User: How does a small helical binder cover a hydrophobic patch ringed by positive charge? That is the problem at this site on the CinA C-terminal domain-containing protein from Gammaproteobacteria.

Target: MDYKLAKFTGALGKLLLEKKYQLAVAESCTGGWLSKVITDVRGSSEWFNYGFVVYSDQAKHKLLGVSPELIATYGAVSAETVIAMAQGAVAKSGSDLAIAISGIAGPDGGTPDNPLGTVWFGWAFPDGSTKAKRKLFPGHRSVVRYHAVRIALIITTNMLQKYQ

Starting binder: SPVARKEARLAKKGAKIAREAGVTDPDDIQDYQDLIVILGEDGLSDKQIVKRFKKLAKIVLAQ

Co-folded model of the target and the binder:
Amino acid sequence: MDYKLAKFTGALGKLLLEKKYQLAVAESCTGGWLSKVITDVRGSSEWFNYGFVVYSDQAKHKLLGVSPELIATYGAVSAETVIAMAQGAVAKSGSDLAIAISGIAGPDGGTPDNPLGTVWFGWAFPDGSTKAKRKLFPGHRSVVRYHAVRIALIITTNMLQKYQ
Amino acid sequence: SPVARKEARLAKKGAKIAREAGVTDPDDIQDYQDLIVILGEDGLSDKQIVKRFKKLAKIVLAQ
């Protein structure tokens, strides 16, 4: 168990329970690691029941309803795609909000516009609003994926503290 | 860029606050830096950012 990630998860879960929210996650580059970290924490089933691993463009479409045309236009690692993934996760799970993660962990796949370490995060909130954020993480594949999981937990907690 | 300069300035503040709280592990200091930079994305003044950062850091980062 990663104690630091478990502590971040516990803080998030406490806020979700206080607000009576259910959370879903949609994971591409993190491969289920965020869902694993969440389910390591006792009681997380009270606020987390759905993790979608959508490790291909086809999976994003088939599981979460992400438009193939949207992916063709903006790419799988984009604000538009993670927003659609998060919206799809809410729609498919009935959860109150969702986090979506898509990025380029390496060792391959980087471009000048999306270098290795680029990760997009998307959120869909209970009022129907959405947000997306882009981060560029240093390090090789496992380090990029770890940072993506860590930052998702931290940012989501911050957003929920401000969310009415 | 103006954004990069703001992020660097906030990261320095976050690291200073972490060290004043006795944090010595570089990875833990980085968590403080990431949190304060994230708060800076919301269009708040530096004073508002630091106030929120100290409160949120106790919830998310405190040992």

Reply: It has to bury nonpolar surface while leaving the charged groups with partners or water. The starting binder sets nonpolar side chains against target Phe8, Ile151 and Ile155, and acidic ones against the surrounding lysines and arginine. All structures and binding outcomes here are computed rather than measured.

User: What does the swap Asp42Val do to the binder?

Reply: Binder Asp42 sits in a loop and forms a salt bridge with target Lys162. The swap is expected to reduce affinity, so Asp42 stays. The variant cannot be placed reliably on the target, plausibly because valine offers the lysine no opposite charge.

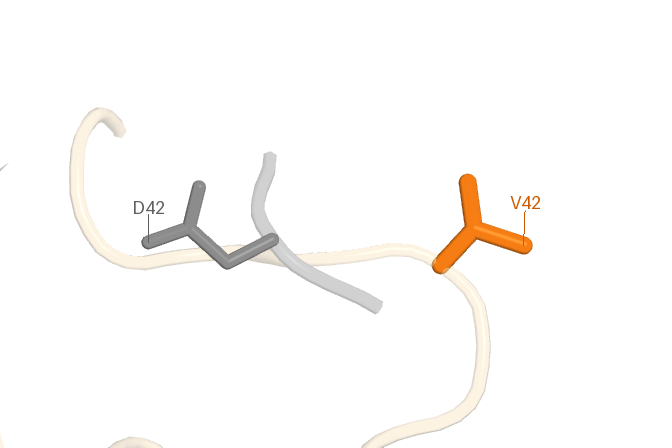
Asp42Val is shown with the old binder overlaid on the new pose, the old side chain gray and the new one orange, while target residues, blue in close-ups, are too distant to appear. Throughout, dashed lines are the polar contacts of just the one model drawn; the discussion ignores those that don't recur across predictions.

User: What about Arg52Lys in helix 3?

Reply: Binder Arg52 rests against target Lys162 despite their like charges. Predicted binding is weaker with lysine, and arginine is retained. No dependable pose emerges, but arginine's more diffuse charge may be easier to tolerate beside another cation.

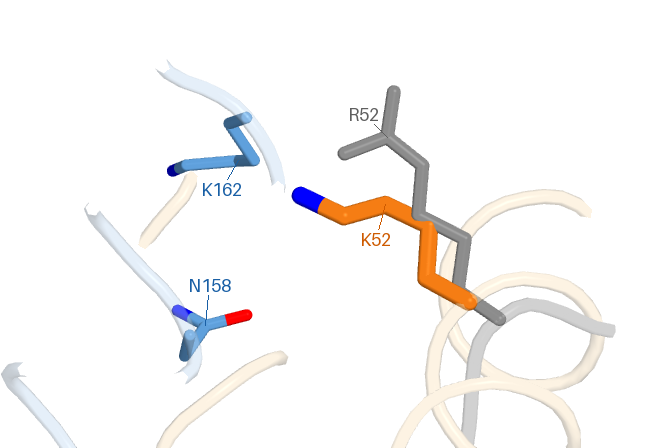
Arg52Lys is shown with target Asn158 and Lys162.

User: And Glu41Ile in helix 2?

Reply: Binder Glu41 pairs with target Lys133 and Lys135, both on strands. This variant is predicted to bind worse, leaving the start as the best design so far. Its placement is uncertain, and the likely cost is the loss of those salt bridges.

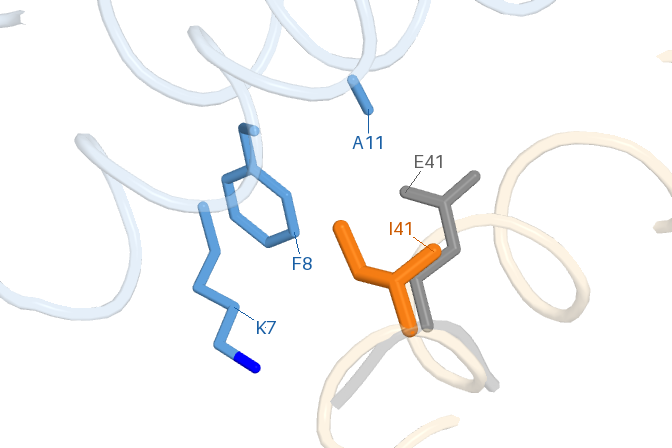
Leaving the old binder overlaid on the new pose, this view shows Glu41Ile with target Lys7, Phe8 and Ala11.

User: What happens with Leu56Ile?

Reply: Binder Leu56, in helix 3, lies against target Asn158. The swap is expected to enhance affinity greatly and is carried forward. Ile56 meets target Gln161. Elsewhere, binder Asp25 and Asp27 replace Asp28 and Asp31 as partners of target Lys4, and binder Leu61 leaves target Phe8. Isoleucine branches closer to the backbone than leucine, which may change how the whole binder sits.

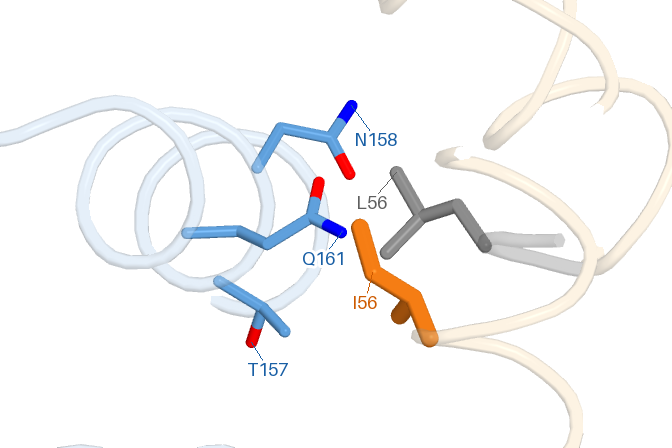
Leu56Ile appears beside target Thr157, Asn158 and Gln161.

User: How does Lys54Leu fare on that design?

Reply: Binder Lys54, also in helix 3, has no consistent contact with the target. Predicted binding is stronger, so Leu54 joins Ile56 in the best design so far. Leucine makes no consistent contact either, leaving the gain unexplained by the interface. It might stabilize the helix or ease repulsion from this positively charged site.

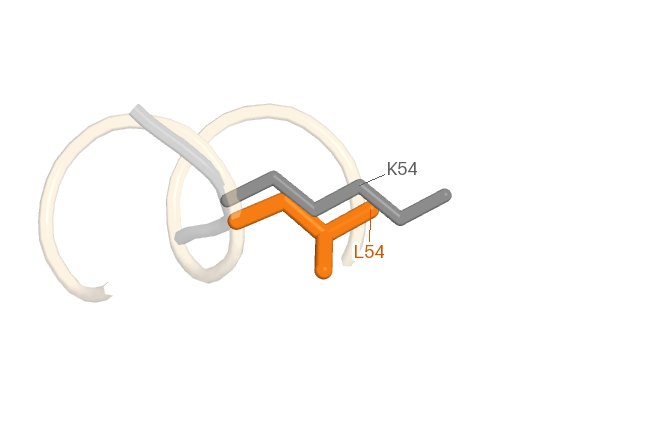
Lys54Leu is shown with no target residue near enough to draw.

User: What does Val60Asp do?

Reply: Binder Val60, in helix 3, now nestles against target Lys7, Phe8 and Ala11. The variant is expected to be a much weaker binder, so valine stays. It has no well-defined pose, probably because burying a carboxylate against nonpolar surface strips away its water with little compensation.

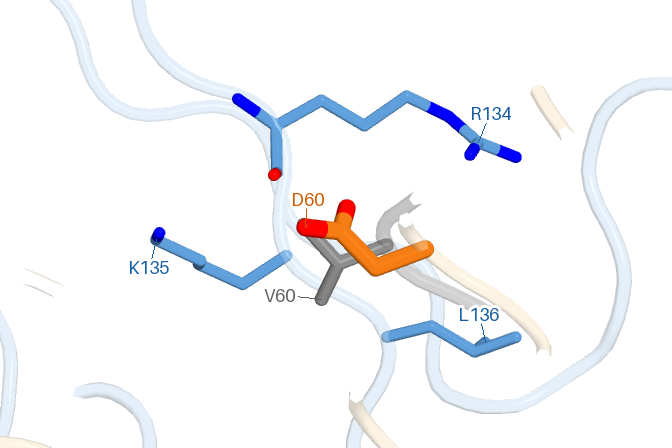
Val60Asp appears with target Arg134, Lys135 and Leu136, the old binder overlaid on the new pose.

User: And Leu35Asp?

Reply: Binder Leu35 reaches from helix 2 to target Phe8 and Ile154. Predicted binding is far weaker, and the swap is dropped. The new arrangement is uncertain, but a short, charged side chain seems poorly suited to these hydrophobic neighbors.

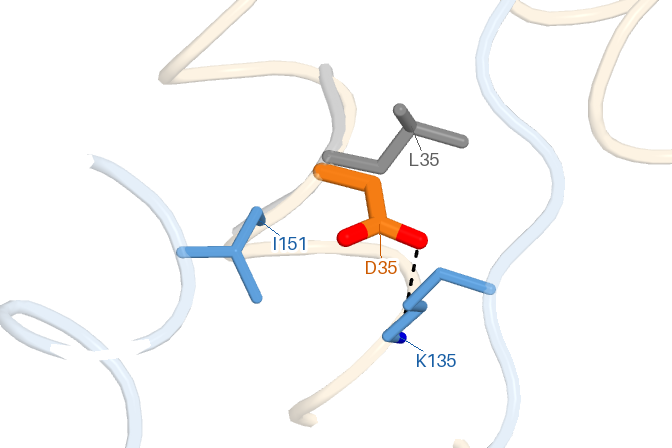
Leu35Asp appears with target Lys135 and Ile151, the old binder overlaid on the new pose.

User: What about Gln63Ser at the binder's C-terminus?

Reply: Binder Gln63 lies along target Lys7, Gly10 and Ala11. This swap is expected to reduce affinity sharply and is not kept. Serine still touches target Lys7 and Gly10, and it hydrogen-bonds to the backbone of Ala11 instead of packing there. That bond apparently cannot replace the coverage of the longer side chain.

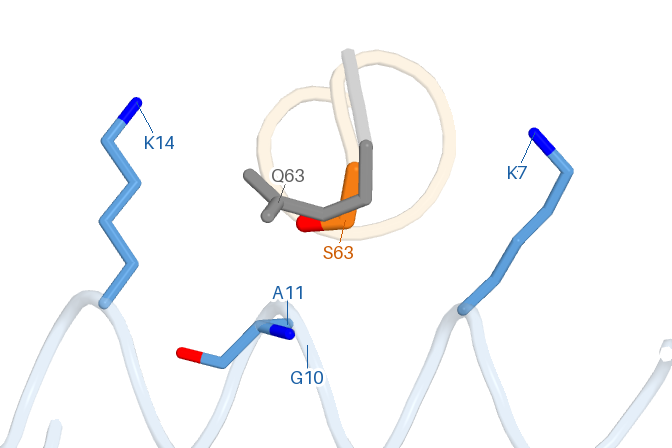
Gln63Ser is shown with target Lys7, Gly10, Ala11 and Lys14.

User: How does the trial of Ile38Arg turn out?

Reply: Binder Ile38, in helix 2, contacts target Ile154 and Ile155. The arginine variant is predicted to bind far worse, so isoleucine remains. No trustworthy pose results. Arginine presumably disrupts nonpolar packing while bringing positive charge to an already positive site.

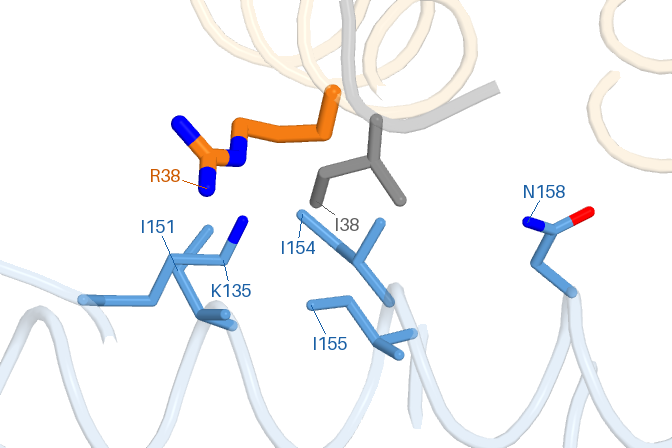
Ile38Arg is shown among target Lys135, Ile151, Ile154, Ile155 and Asn158.

User: What if position 56 goes back, with Ile56Leu?

Reply: In the best design so far, binder Ile56 touches target Asn158 and Gln161. Predicted binding is much weaker after the reversal, so Ile56 stays. Leucine touches the same residues, and local contacts alone do not explain the gap. Farther away, target Lys4 trades its salt bridge with binder Asp27 for one with Asp31, binder Leu61 returns to target Phe8, and binder Asp34 leaves target Ile151. This partly undoes the earlier rearrangement, supporting the idea that position 56 affects overall seating.

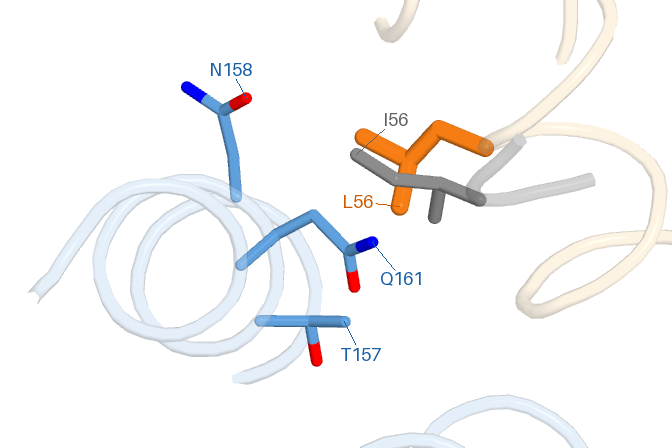
Ile56Leu appears beside target Thr157, Asn158 and Gln161.

User: What does Gln30His change?

Reply: Binder Gln30, in helix 2, only grazes target Arg150. The swap is expected to reduce affinity and is set aside. Histidine's contact with that arginine is just as marginal, so the contacts offer no clear reason.

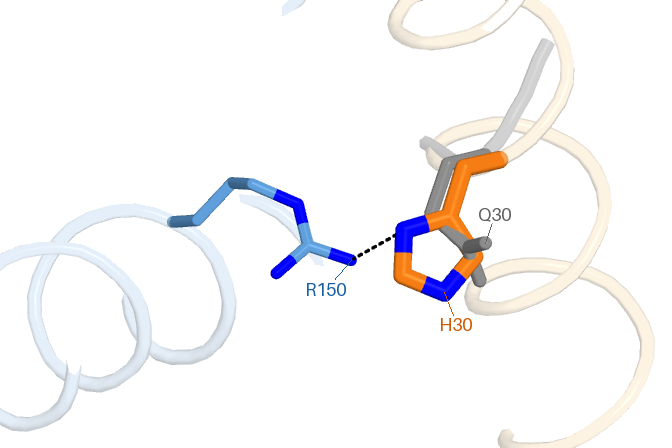
Gln30His is shown near target Arg150.

User: And Leu35Val?

Reply: Binder Leu35 spans target Phe8 and Ile154. With valine, the design is predicted to bind much worse, so leucine is retained. Val35 reaches only target Ile154. Binder Asp34 shifts its packing from target Ile151 to Arg150, and binder Leu61 meets target Phe8, while binder Lys55 and Ile56 lose target Gln161 and Asn158, respectively. Together with the aspartate trial, this suggests that position 35 needs reach as well as hydrophobicity.

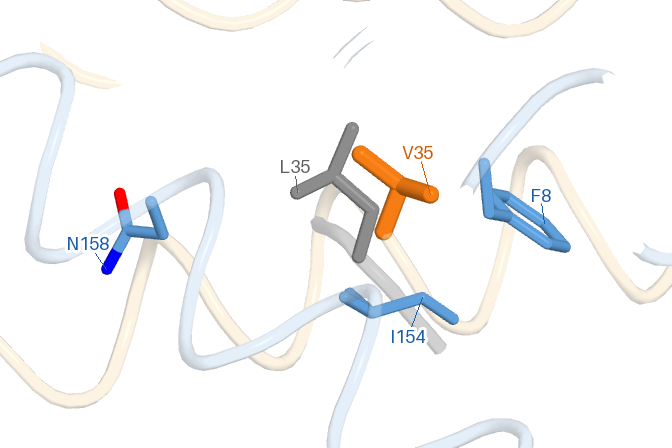
Leu35Val is shown with target Phe8, Ile154 and Asn158.

User: How about Gln63Glu?

Reply: Binder Gln63 still covers target Lys7, Gly10 and Ala11. The variant is expected to be a far weaker binder and is discarded. Its position on the target is unresolved. Glutamate is about glutamine's size but charged, whereas serine is neutral but short, so both length and neutrality may matter here.

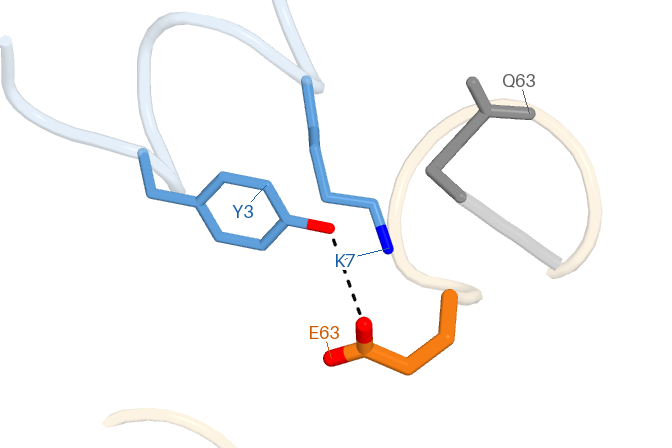
Gln63Glu appears with target Tyr3 and Lys7, the old binder overlaid on the new pose.

User: What happens with Tyr32Leu?

Reply: Binder Tyr32, in helix 2, makes no persistent target contact. The swap is expected to enhance affinity and enters the best design so far. Leu32 packs against target Phe8, and binder Arg52 gains a hydrogen bond to the backbone of target Asn158. Binder Leu39 loses its packing with that asparagine, and binder Glu41 its salt bridge to target Lys133. The smaller leucine probably fits beside the phenyl ring more readily than tyrosine does.

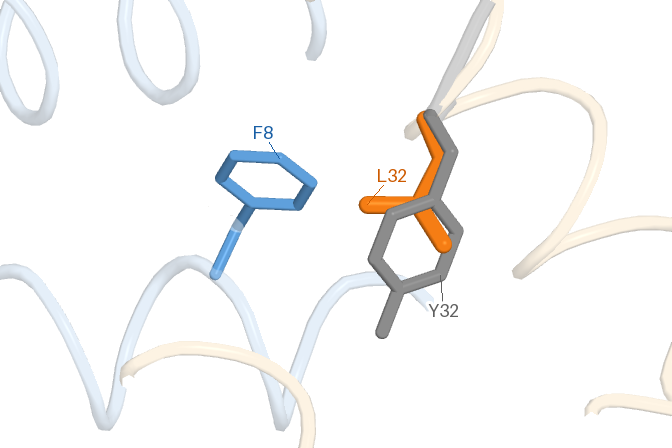
Tyr32Leu is shown with target Phe8.

User: And Leu32Met at the same position?

Reply: Binder Leu32 leans on target Phe8. Predicted binding is weaker with methionine, so leucine stays. Met32 has no lasting target contact, and binder Asp34 loses target Ile151, although binder Leu39 regains target Asn158. Flexible methionine may settle against the ring less readily than branched leucine.

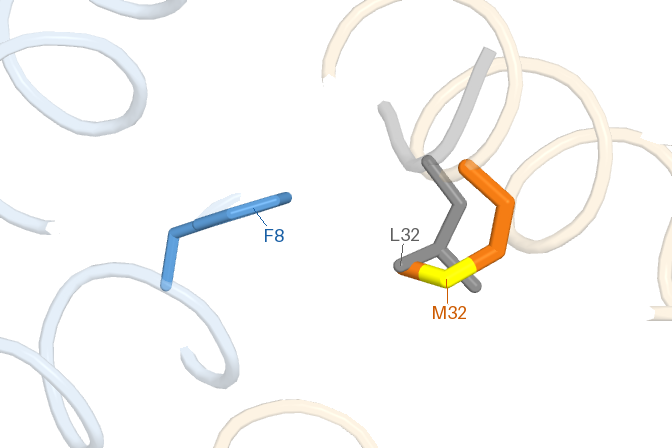
Leu32Met is shown with target Phe8.

User: What does Leu39Ile do?

Reply: Binder Leu39, in helix 2, only brushes target Asn158 in the best design so far. The variant is predicted to bind better, and Ile39 is carried forward. Its own contact remains faint, but binder Asp42 gains a hydrogen bond to target Asn158, and binder Glu41 recovers target Lys133. Binder Arg52 loses hydrogen bonds to target Gln161 and the Asn158 backbone, and lies near the like charge of target Lys162. The benefit may be indirect, through the arrangement of nearby polar groups.

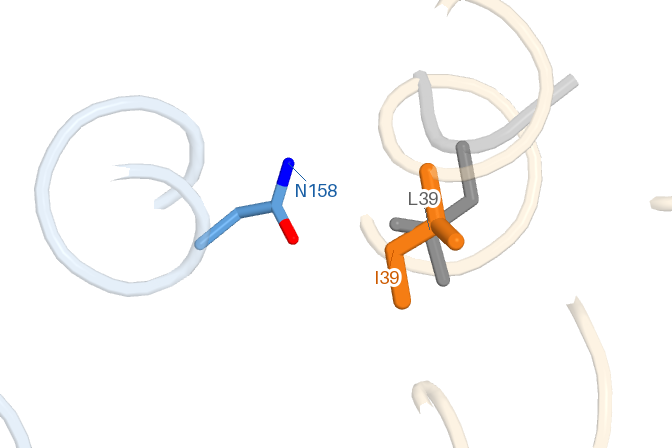
Leu39Ile appears beside target Asn158.

User: What about Ile39Met?

Reply: Binder Ile39 makes only glancing contact with target Asn158. The swap is expected to reduce affinity, so isoleucine remains. Methionine does pack against that asparagine, yet more contact need not mean a better fit. Isoleucine's more constrained shape may support its neighbors better than either leucine or methionine.

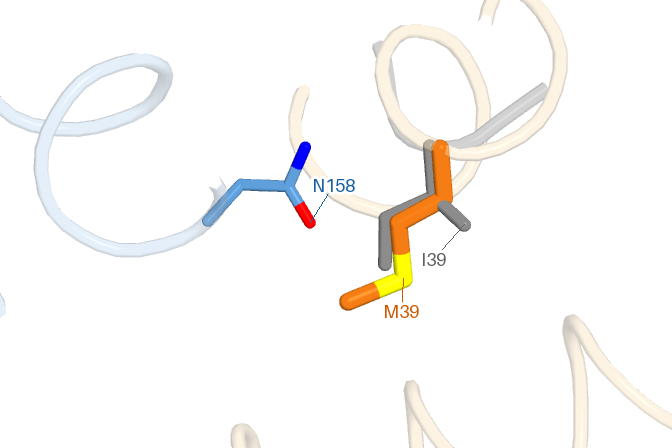
Ile39Met appears beside target Asn158.

User: Which design is best overall?

Reply: The one combining Tyr32Leu, Leu39Ile, Lys54Leu and Leu56Ile, which is predicted to bind far better than the start and has a confidently modelled interface.

Final binder: SPVARKEARLAKKGAKIAREAGVTDPDDIQDLQDLIVIIGEDGLSDKQIVKRFLKIAKIVLAQ

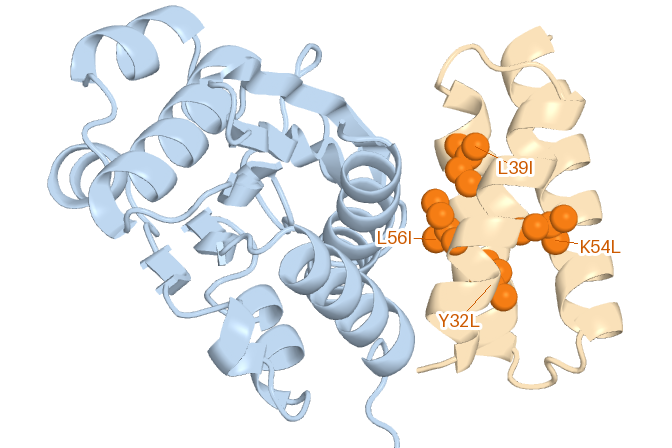
The whole final complex shows the target in pale blue and the binder in pale orange, with side chains that differ from the start as orange spheres.

User: What does this target want from a binder?

Reply: The predictions favor a closely fitted nonpolar center. Binder Leu32 and Leu35 cover target Phe8, binder Leu35 and Ile38 share the patch at target Ile154 and Ile155, and binder Val60 meets target Lys7, Phe8 and Ala11. Beside it, binder position 63 does best with long, neutral glutamine.

Around that center, they favor acids facing the positive rim: binder Glu41 with target Lys133 and Lys135, and binder Asp42 with target Lys162. Binder Asp27 also pairs with target Lys4, and binder Asp31 and Asp34 with target Arg150, though no swap tests those pairs. Elsewhere on the binder, they prefer isoleucine at 39 and especially 56, arginine at 52, leucine at 54 and glutamine at 30, for reasons the contacts leave uncertain.

The predictions argue against putting charge at binder positions 35, 38, 60 or 63, shortening the side chains at 35 or 63, and replacing the acids at 41 or 42 with nonpolar residues.